The target, a DinB-like domain-containing protein from Cytophagales, had this sequence: MDIQTDLISPLMHYHYSLDRYSDEQFAAKPSEEAWSLGQMYEHLYVATTFFFMANVKRCLEKRKGQEGGEMNDSGRKVLQYNSFPPIKLKVPEALQGPEPVARSRAEYRPLWEVMVRQVEVLAQEVGTDPGLYKTPNPTFGWLNAEEWLRVCGMHTRHHLRQQQEREAWLGL

The starting design, a 65-residue minibinder, had this sequence: MDLKSKLKKLKKLFEKKDVKKAKEAAEEIVKYLKKNGYSEFFVEIFENIADDAKDYDAENLPFIQ

The target site combined a hydrophobic patch (Val46, Ala47, Phe50, Phe51) with a basic cluster (Lys57, Arg58, Arg63, Lys64), flanked by the stretch from Gln96 to Arg103 and by Pro136 and Pro138. The binder's third helix lay across the patch and the cluster. The loop before that helix met target Gln96 to Pro98, and the C-terminal loop reached target Tyr45 and Val101 to Arg103. All structures and binding outcomes here were predicted by computation, and none was measured. Each trial made changes to the running best binder, initially the starting design.

## Trial 1: positions 37 and 38

The changes p.Gly37Leu and p.Tyr38Phe, in the loop before helix 3, were predicted to impair binding greatly. Leu37 only grazed target Ala94 and Leu95, while Phe38 kept the tyrosine's contacts with target Gly97 and Pro98 but lost Gln96. Binder Asp55 also lost its salt bridge to target Lys57. The loop may have needed glycine's backbone freedom, although the changes were not tested separately.

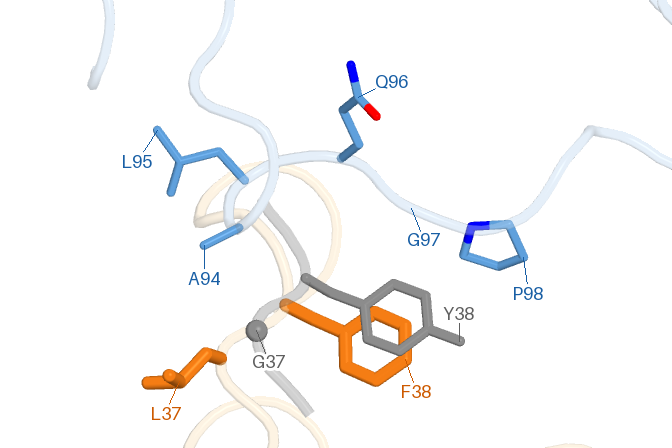
Changes p.Gly37Leu and p.Tyr38Phe beside target Ala94 to Pro98, with old side chains gray, new ones orange and target residues blue. In every panel, a dashed line is a polar contact in that particular model; the text follows the consensus of the predictions, so the two can differ.

## Trial 2: positions 45 and 60

With p.Ile45Val in helix 3 and p.Asn60Gln in the C-terminal loop, predicted affinity increased, and this design became the running best. The smaller Val45 sat against target Val46 and Phe50, as isoleucine had. Gln60 kept a backbone hydrogen bond to target Tyr45 but lacked the side-chain bond made by asparagine. These contacts did not explain the gain.

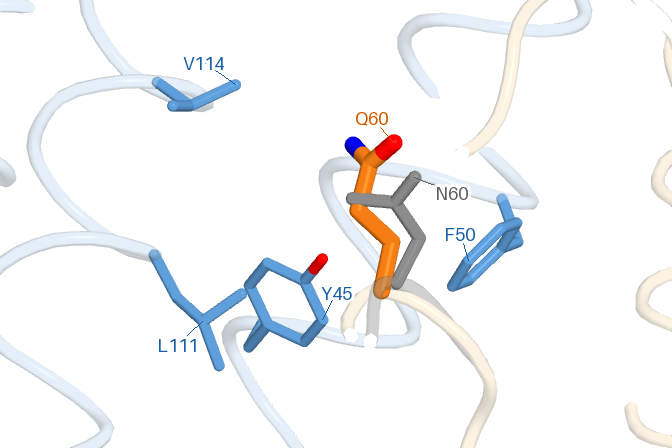
The p.Asn60Gln change with target Tyr45, Phe50, Leu111 and Val114.

## Trial 3: positions 39 and 56

The loop changes p.Ser39Trp and p.Tyr56Gly made the design far less likely to bind, by the model, which could not place it reliably. Ser39 had touched target Leu95 and Gln96 and hydrogen-bonded to the latter's backbone, while Tyr56 had rested on target Phe50. Tryptophan may have crowded the first site, and glycine left no side chain for the second.

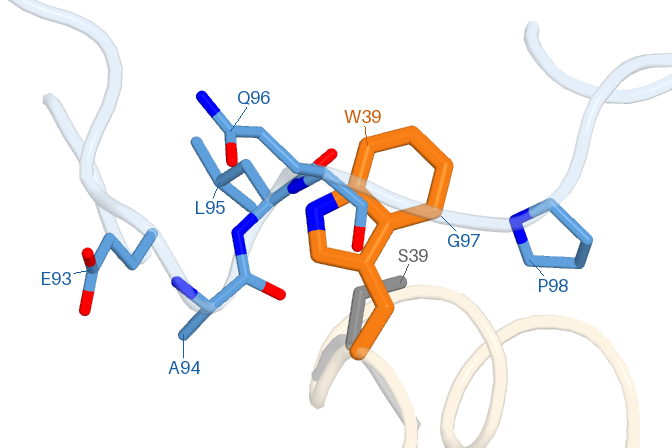
The p.Ser39Trp change, overlaid on the earlier pose, near target Glu93 to Pro98.

## Trial 4: positions 48 and 59

Combining p.Asn48Lys in helix 3 with p.Glu59Leu in the C-terminal loop gave a much poorer predicted binder, with no dependable pose. Asn48 had contacted target Ala54 and hydrogen-bonded to target Arg58 and the Phe50 backbone. Lysine probably disrupted this network by bringing positive charge beside the arginine. Glu59 had bonded to target Arg103 through its backbone, which leucine could in principle also do.

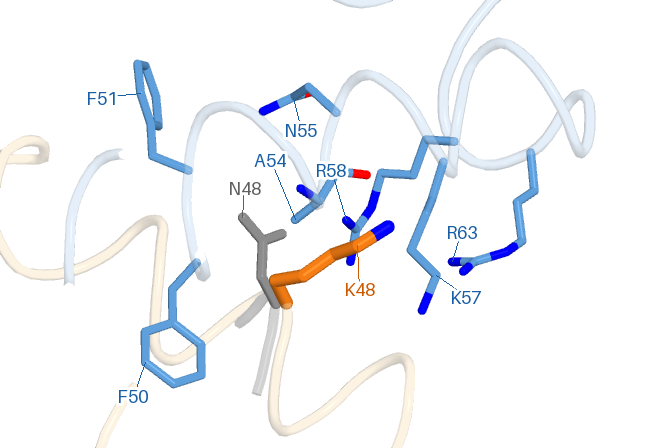
The p.Asn48Lys change on the earlier pose, among target Phe50, Ala54, Lys57 and Arg58.

## Trial 5: positions 48 and 62

Predicted affinity decreased sharply with p.Asn48Phe and the loop change p.Pro62Phe, and the binder's position became uncertain. A phenyl ring could not replace the hydrogen bonds from the Asn48 amide to target Phe50 and Arg58. Pro62 had fitted against target Val46 and Phe50, where a larger ring may have lacked room.

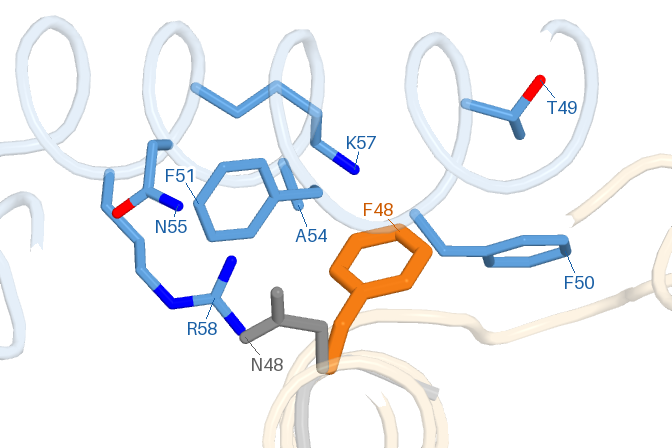
The p.Asn48Phe change on the earlier pose, beside target Phe50, Phe51, Ala54 and Arg58.

## Trial 6: positions 64 and 65

At the C-terminus, p.Ile64Leu and p.Gln65Glu left predicted affinity essentially unchanged and were not kept. Ile64 had made no consistent contact, and Gln65 had leaned on target Val101; both replacements merely brushed that valine. Binder Asp51 lost its salt bridge to target Lys64 but gained packing against it and Arg58. The end of the chain appeared to contribute little.

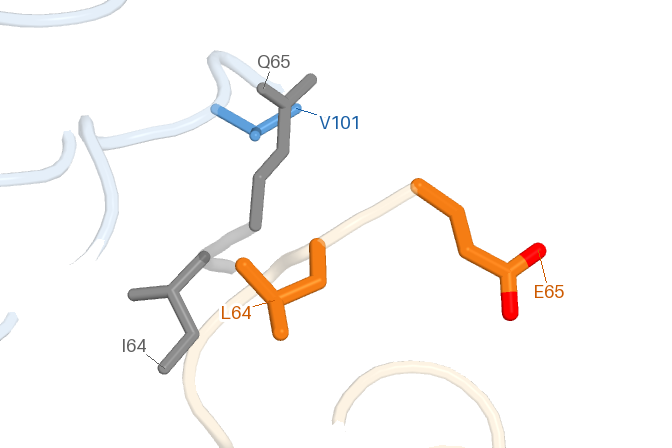
Changes p.Ile64Leu and p.Gln65Glu near target Val101, with the old binder overlaid on the new pose.

## Trial 7: positions 44 and 51

The helix 3 changes p.Glu44Lys and p.Asp51Asn produced a design far inferior by the score, without a reliable placement. Glu44 had lain against target Phe51 and hydrogen-bonded to Asn55, while Asp51 had formed salt bridges with target Arg58 and Lys64. Both changes made the helix less negative, plausibly weakening its attraction to the basic cluster.

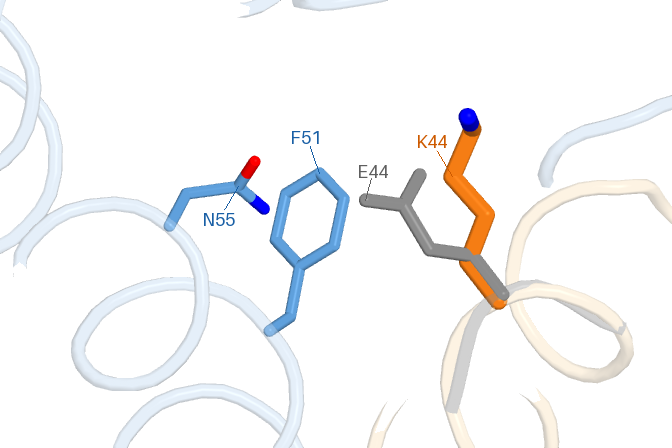
The p.Glu44Lys change on the earlier pose, with target Phe51 and Asn55.

## Trial 8: positions 41 and 63

With p.Phe41Ile in helix 3 and p.Phe63Tyr in the C-terminal loop, the design was about as likely to bind, by the model, and the running best stood. Ile41 retained target Phe51 and exchanged Ala47 for Pro138, suggesting that an aromatic ring was not essential there. Tyr63 reproduced the packing on target Val101 to Arg103 and the backbone hydrogen bond to target Glu42.

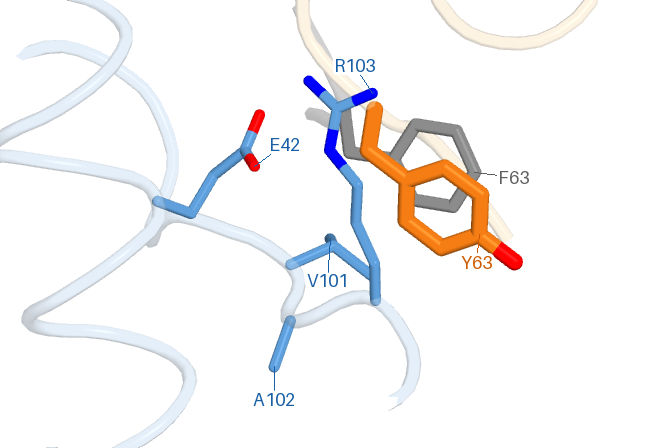
The p.Phe63Tyr change with target Glu42, Val101, Ala102 and Arg103.

## Trial 9: positions 52 and 55

Together, p.Asp52Asn and p.Asp55Gly in helix 3 were predicted to impair binding severely, and no trustworthy complex emerged. Asp52 had formed salt bridges with target Lys57, Arg58 and Arg63, and Asp55 with the same lysine. Neutral residues could not sustain those pairings, and glycine may also have destabilized the helix.

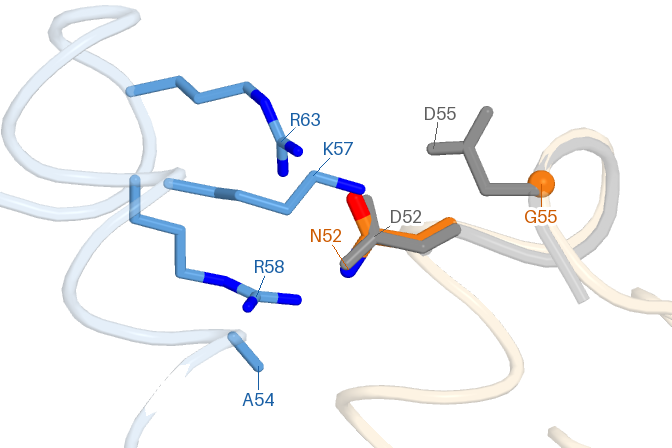
Changes p.Asp52Asn and p.Asp55Gly on the earlier pose, facing target Ala54, Lys57, Arg58 and Arg63.

## Trial 10: positions 41 and 65

A much poorer predicted binder resulted from p.Phe41Asn and p.Gln65Ile. Phe41 had covered target Ala47 and Phe51, whereas Asn41, in a shifted pose, scarcely reached target Pro138. Position 65 left target Val101 for a faint contact with Val91, and binder Phe42 picked up target Leu95. A small polar residue at 41 probably could not anchor the helix on the hydrophobic patch.

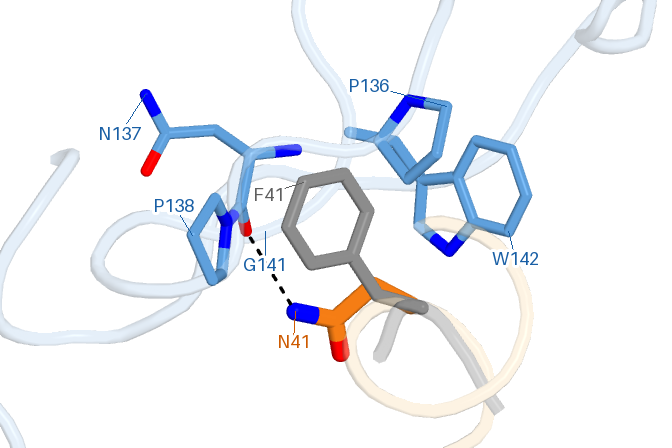
The p.Phe41Asn change near target Pro136, Pro138 and Trp142, with the old binder overlaid on the new pose.

## Trial 11: positions 41 and 62

The design carrying p.Phe41Tyr and p.Pro62Asn was comparable by the score and was not retained. Tyr41 preserved the ring contacts with target Ala47 and Phe51. Asn62 traded proline's packing on target Val46 and Phe50 for contact with Arg103 and a hydrogen bond to the Val101 backbone. Binder Gln60 engaged target Tyr45 more fully, but binder Leu61 and Phe63 lost contacts along target Val101 to Arg103, so gains and losses may have cancelled.

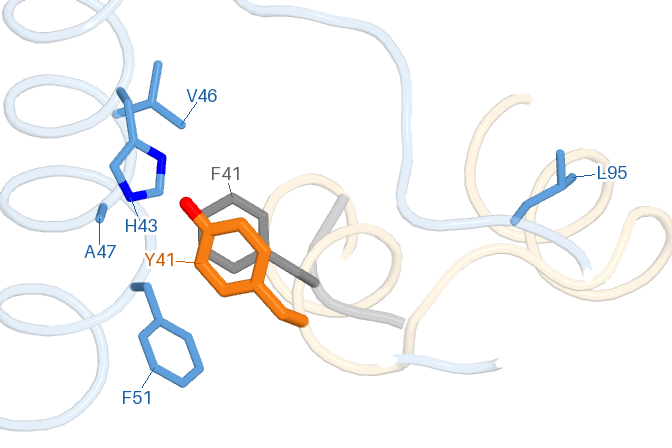
The p.Phe41Tyr change among target His43, Val46, Ala47, Phe51 and Leu95.

## Trial 12: positions 52 and 63

Predicted affinity held steady with p.Asp52Glu and p.Phe63Tyr, leaving the running best in place. Glu52 kept salt bridges to target Lys57 and Arg63, though not Arg58. Tyr63 again matched phenylalanine's contacts, and binder Phe42 gained target Gln96. Set beside trial 9, this suggested that charge mattered more than length at position 52.

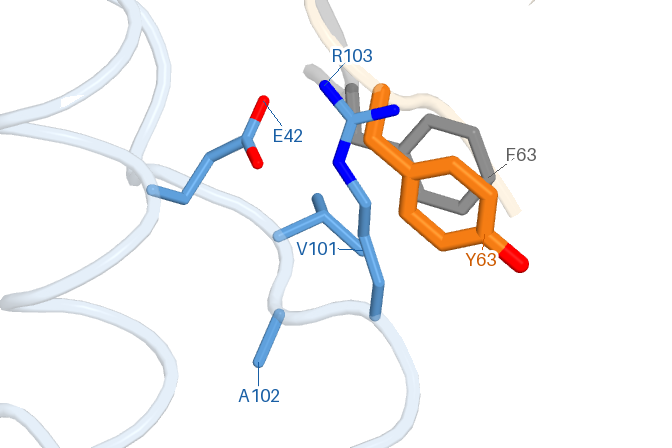
The p.Phe63Tyr change beside target Glu42 and Val101 to Arg103.

## Trial 13: positions 52 and 61

After p.Asp52Lys and the loop change p.Leu61Phe, the design was far less likely to bind, by the model, and its pose was unresolved. Lysine put a positive charge where aspartate had paired with target Lys57, Arg58 and Arg63, making repulsion a likely cause. Leu61 had bonded to target Arg103 through its backbone, and any effect of the added ring could not be separated.

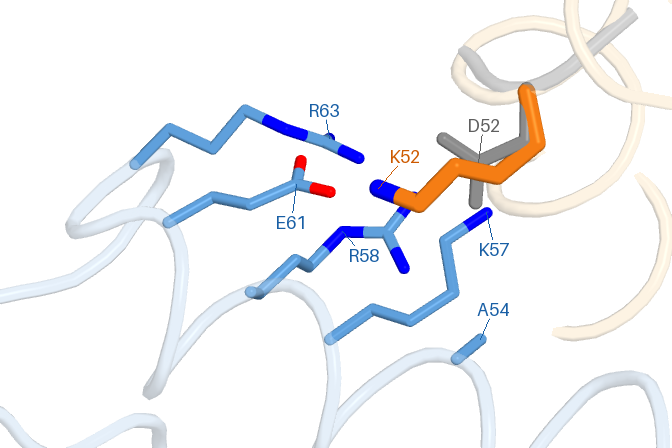
The p.Asp52Lys change on the earlier pose, near target Lys57, Arg58, Glu61 and Arg63.

## Trial 14: positions 39 and 45

The changes p.Ser39Tyr and p.Val45Leu decreased predicted affinity. Tyr39 rested on target Val91 instead of Leu95 and Gln96, and bonded to the Gln96 backbone through its own backbone. Leu45 kept valine's partners, target Val46 and Phe50, and binder Ile64 gained target Pro98. Either larger side chain may have fitted less well, but the contacts gave no clear cause.

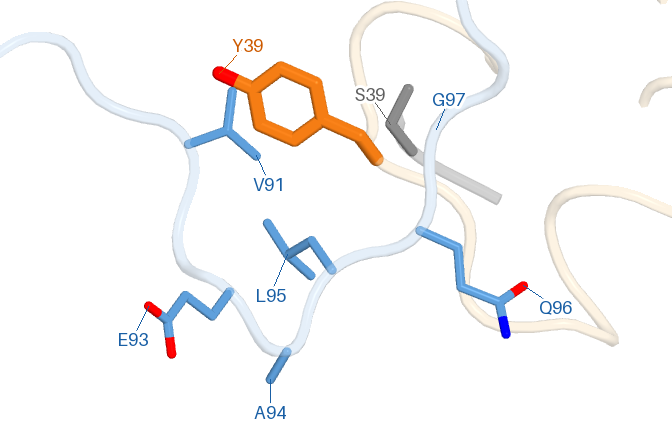
The p.Ser39Tyr change with target Val91 and Glu93 to Gly97.

## Trial 15: positions 44 and 59

Introducing p.Glu44Arg and p.Glu59Arg made the design far inferior by the score, and it could not be positioned with confidence. Glu44 had contacted target Phe51 and Asn55, and the Glu59 backbone had bonded to target Arg103. Neither formed a salt bridge in the running best, so the loss may have reflected added bulk or broader repulsion from a basic surface.

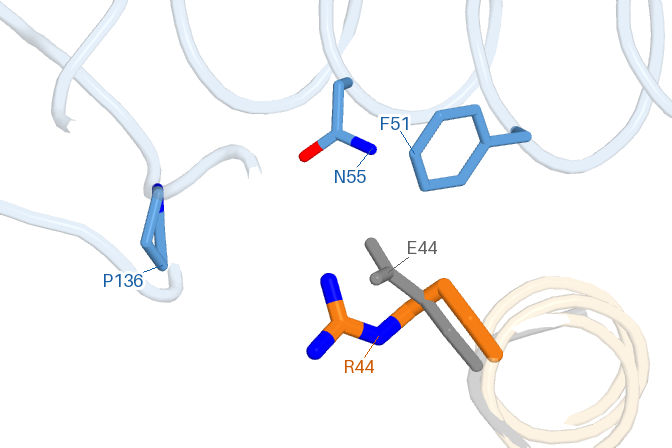
The p.Glu44Arg change on the earlier pose, beside target Phe51, Asn55 and Pro136.

## Trial 16: positions 38 and 39

The loop changes p.Tyr38Phe and p.Ser39Leu yielded a roughly equivalent predicted binder and were not carried forward. Phe38 spanned target Gln96 to Pro98, where tyrosine had met only Pro98. Leu39 lost serine's packing but made a backbone-to-backbone hydrogen bond with target Gln96. Tolerance of Phe38 here pointed toward p.Gly37Leu as the liability in trial 1, although the backgrounds differed.

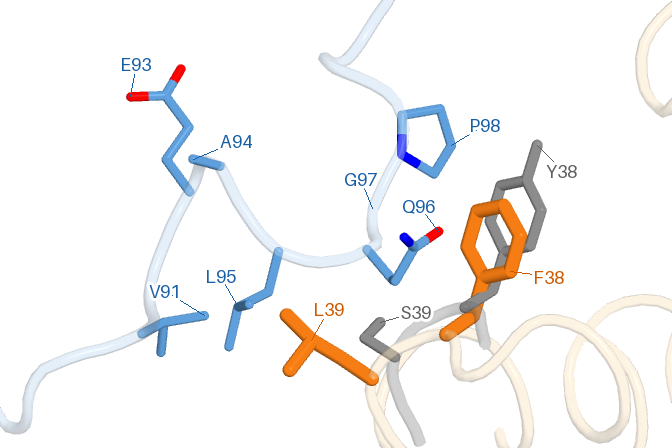
Changes p.Tyr38Phe and p.Ser39Leu along target Val91 and Glu93 to Pro98.

## Trial 17: positions 44 and 62

The pair p.Glu44Gln and p.Pro62Asn was predicted to improve binding, and both changes entered the running best. Gln44 kept the contacts with target Phe51 and Asn55 and added a hydrogen bond to the Pro136 backbone, which an amide can donate and a carboxylate cannot. Asn62 again engaged target Val101 and Arg103, and binder Gln60 gained packing and a hydrogen bond with target Tyr45. Binder Leu61 lost its bond to target Arg103, and Phe63 its contacts with target Glu42 and Val101. Since the Asn62 design in trial 11 had brought no gain, Gln44 seemed the likelier contributor, but it was never tested alone.

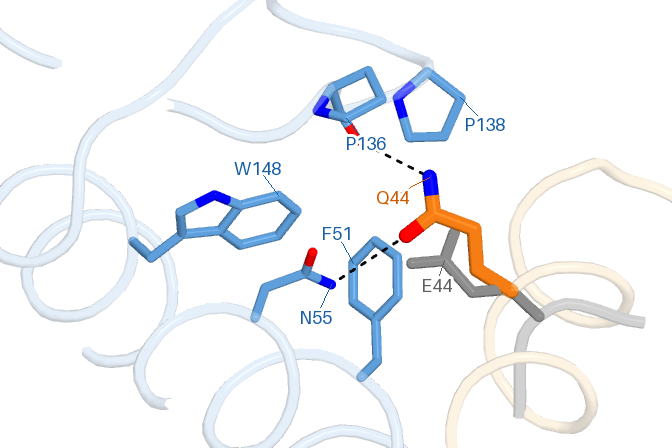
The p.Glu44Gln change among target Phe51, Asn55, Pro136, Pro138 and Trp148.

## Trial 18: positions 47 and 49

Predicted affinity decreased steeply with p.Glu47Arg and p.Ile49Thr in helix 3, and the model found no convincing pose. Glu47 had only skimmed target Arg58, but an arginine there may have been repelled by it. Ile49 had pressed against target Phe50, to which the smaller, more polar threonine offered less hydrophobic surface.

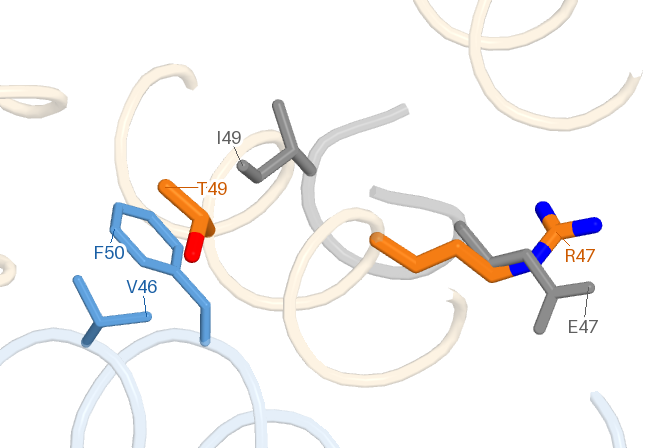
Changes p.Glu47Arg and p.Ile49Thr on the earlier pose, with target Val46 and Phe50.

## Trial 19: positions 41 and 63

The design with p.Phe41Met and p.Phe63Pro was a far poorer predicted binder. Its pose moved, and Met41 lay on target Pro136, Pro138, Gly141 and Trp142 instead of Ala47 and Phe51. Position 63 gave up target Val46 for a marginal contact with Phe51, and binder Gln44 lost its hydrogen bonds to target Asn55 and Pro136. Flexible methionine may have favored another surface, or proline may have distorted the C-terminal loop.

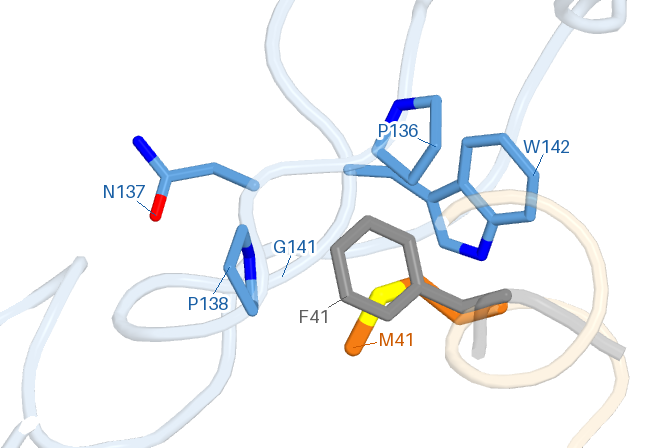
The p.Phe41Met change near target Pro136, Pro138, Gly141 and Trp142, with the old binder overlaid on the new pose.

## Final design and site preferences

The overall best design, from trial 17, carried p.Glu44Gln, p.Ile45Val, p.Asn60Gln and p.Pro62Asn. It was far superior to the start by the score, and its interface was confidently predicted. Its sequence was: MDLKSKLKKLKKLFEKKDVKKAKEAAEEIVKYLKKNGYSEFFVQVFENIADDAKDYDAEQLNFIQ

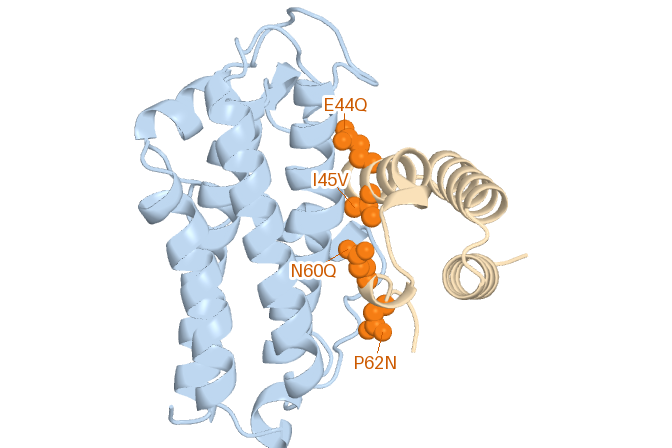
The final complex, with the target pale blue, the binder pale orange and side chains that differ from the start as orange spheres.

The predictions favored a third helix that was hydrophobic opposite the target's patch and acidic opposite its basic cluster, although paired changes left each position's role an inference. Binder position 41 suited phenylalanine, tyrosine or isoleucine against target Phe51, while binder Val45, Ile49 and Tyr56 covered target Phe50. Acidic residues at 51, 52 and 55 matched the cluster, with either aspartate or glutamate serving at 52. Neutral amides at 44 and 48 supplied hydrogen bonds to target side chains and backbone, as did those at 60 and 62 in the C-terminal loop. Positions 38 and 63 to 65 accepted conservative changes.

The predictions most consistently disfavored added positive charge: every design with lysine or arginine at binder position 44, 47, 48, 52 or 59 fared far worse. They also argued against neutralizing the aspartates, placing asparagine or methionine at 41, putting large aromatic rings at 39, 48 or 62, stripping hydrophobic cover from target Phe50, and altering loop flexibility by replacing Gly37 or introducing proline at 63.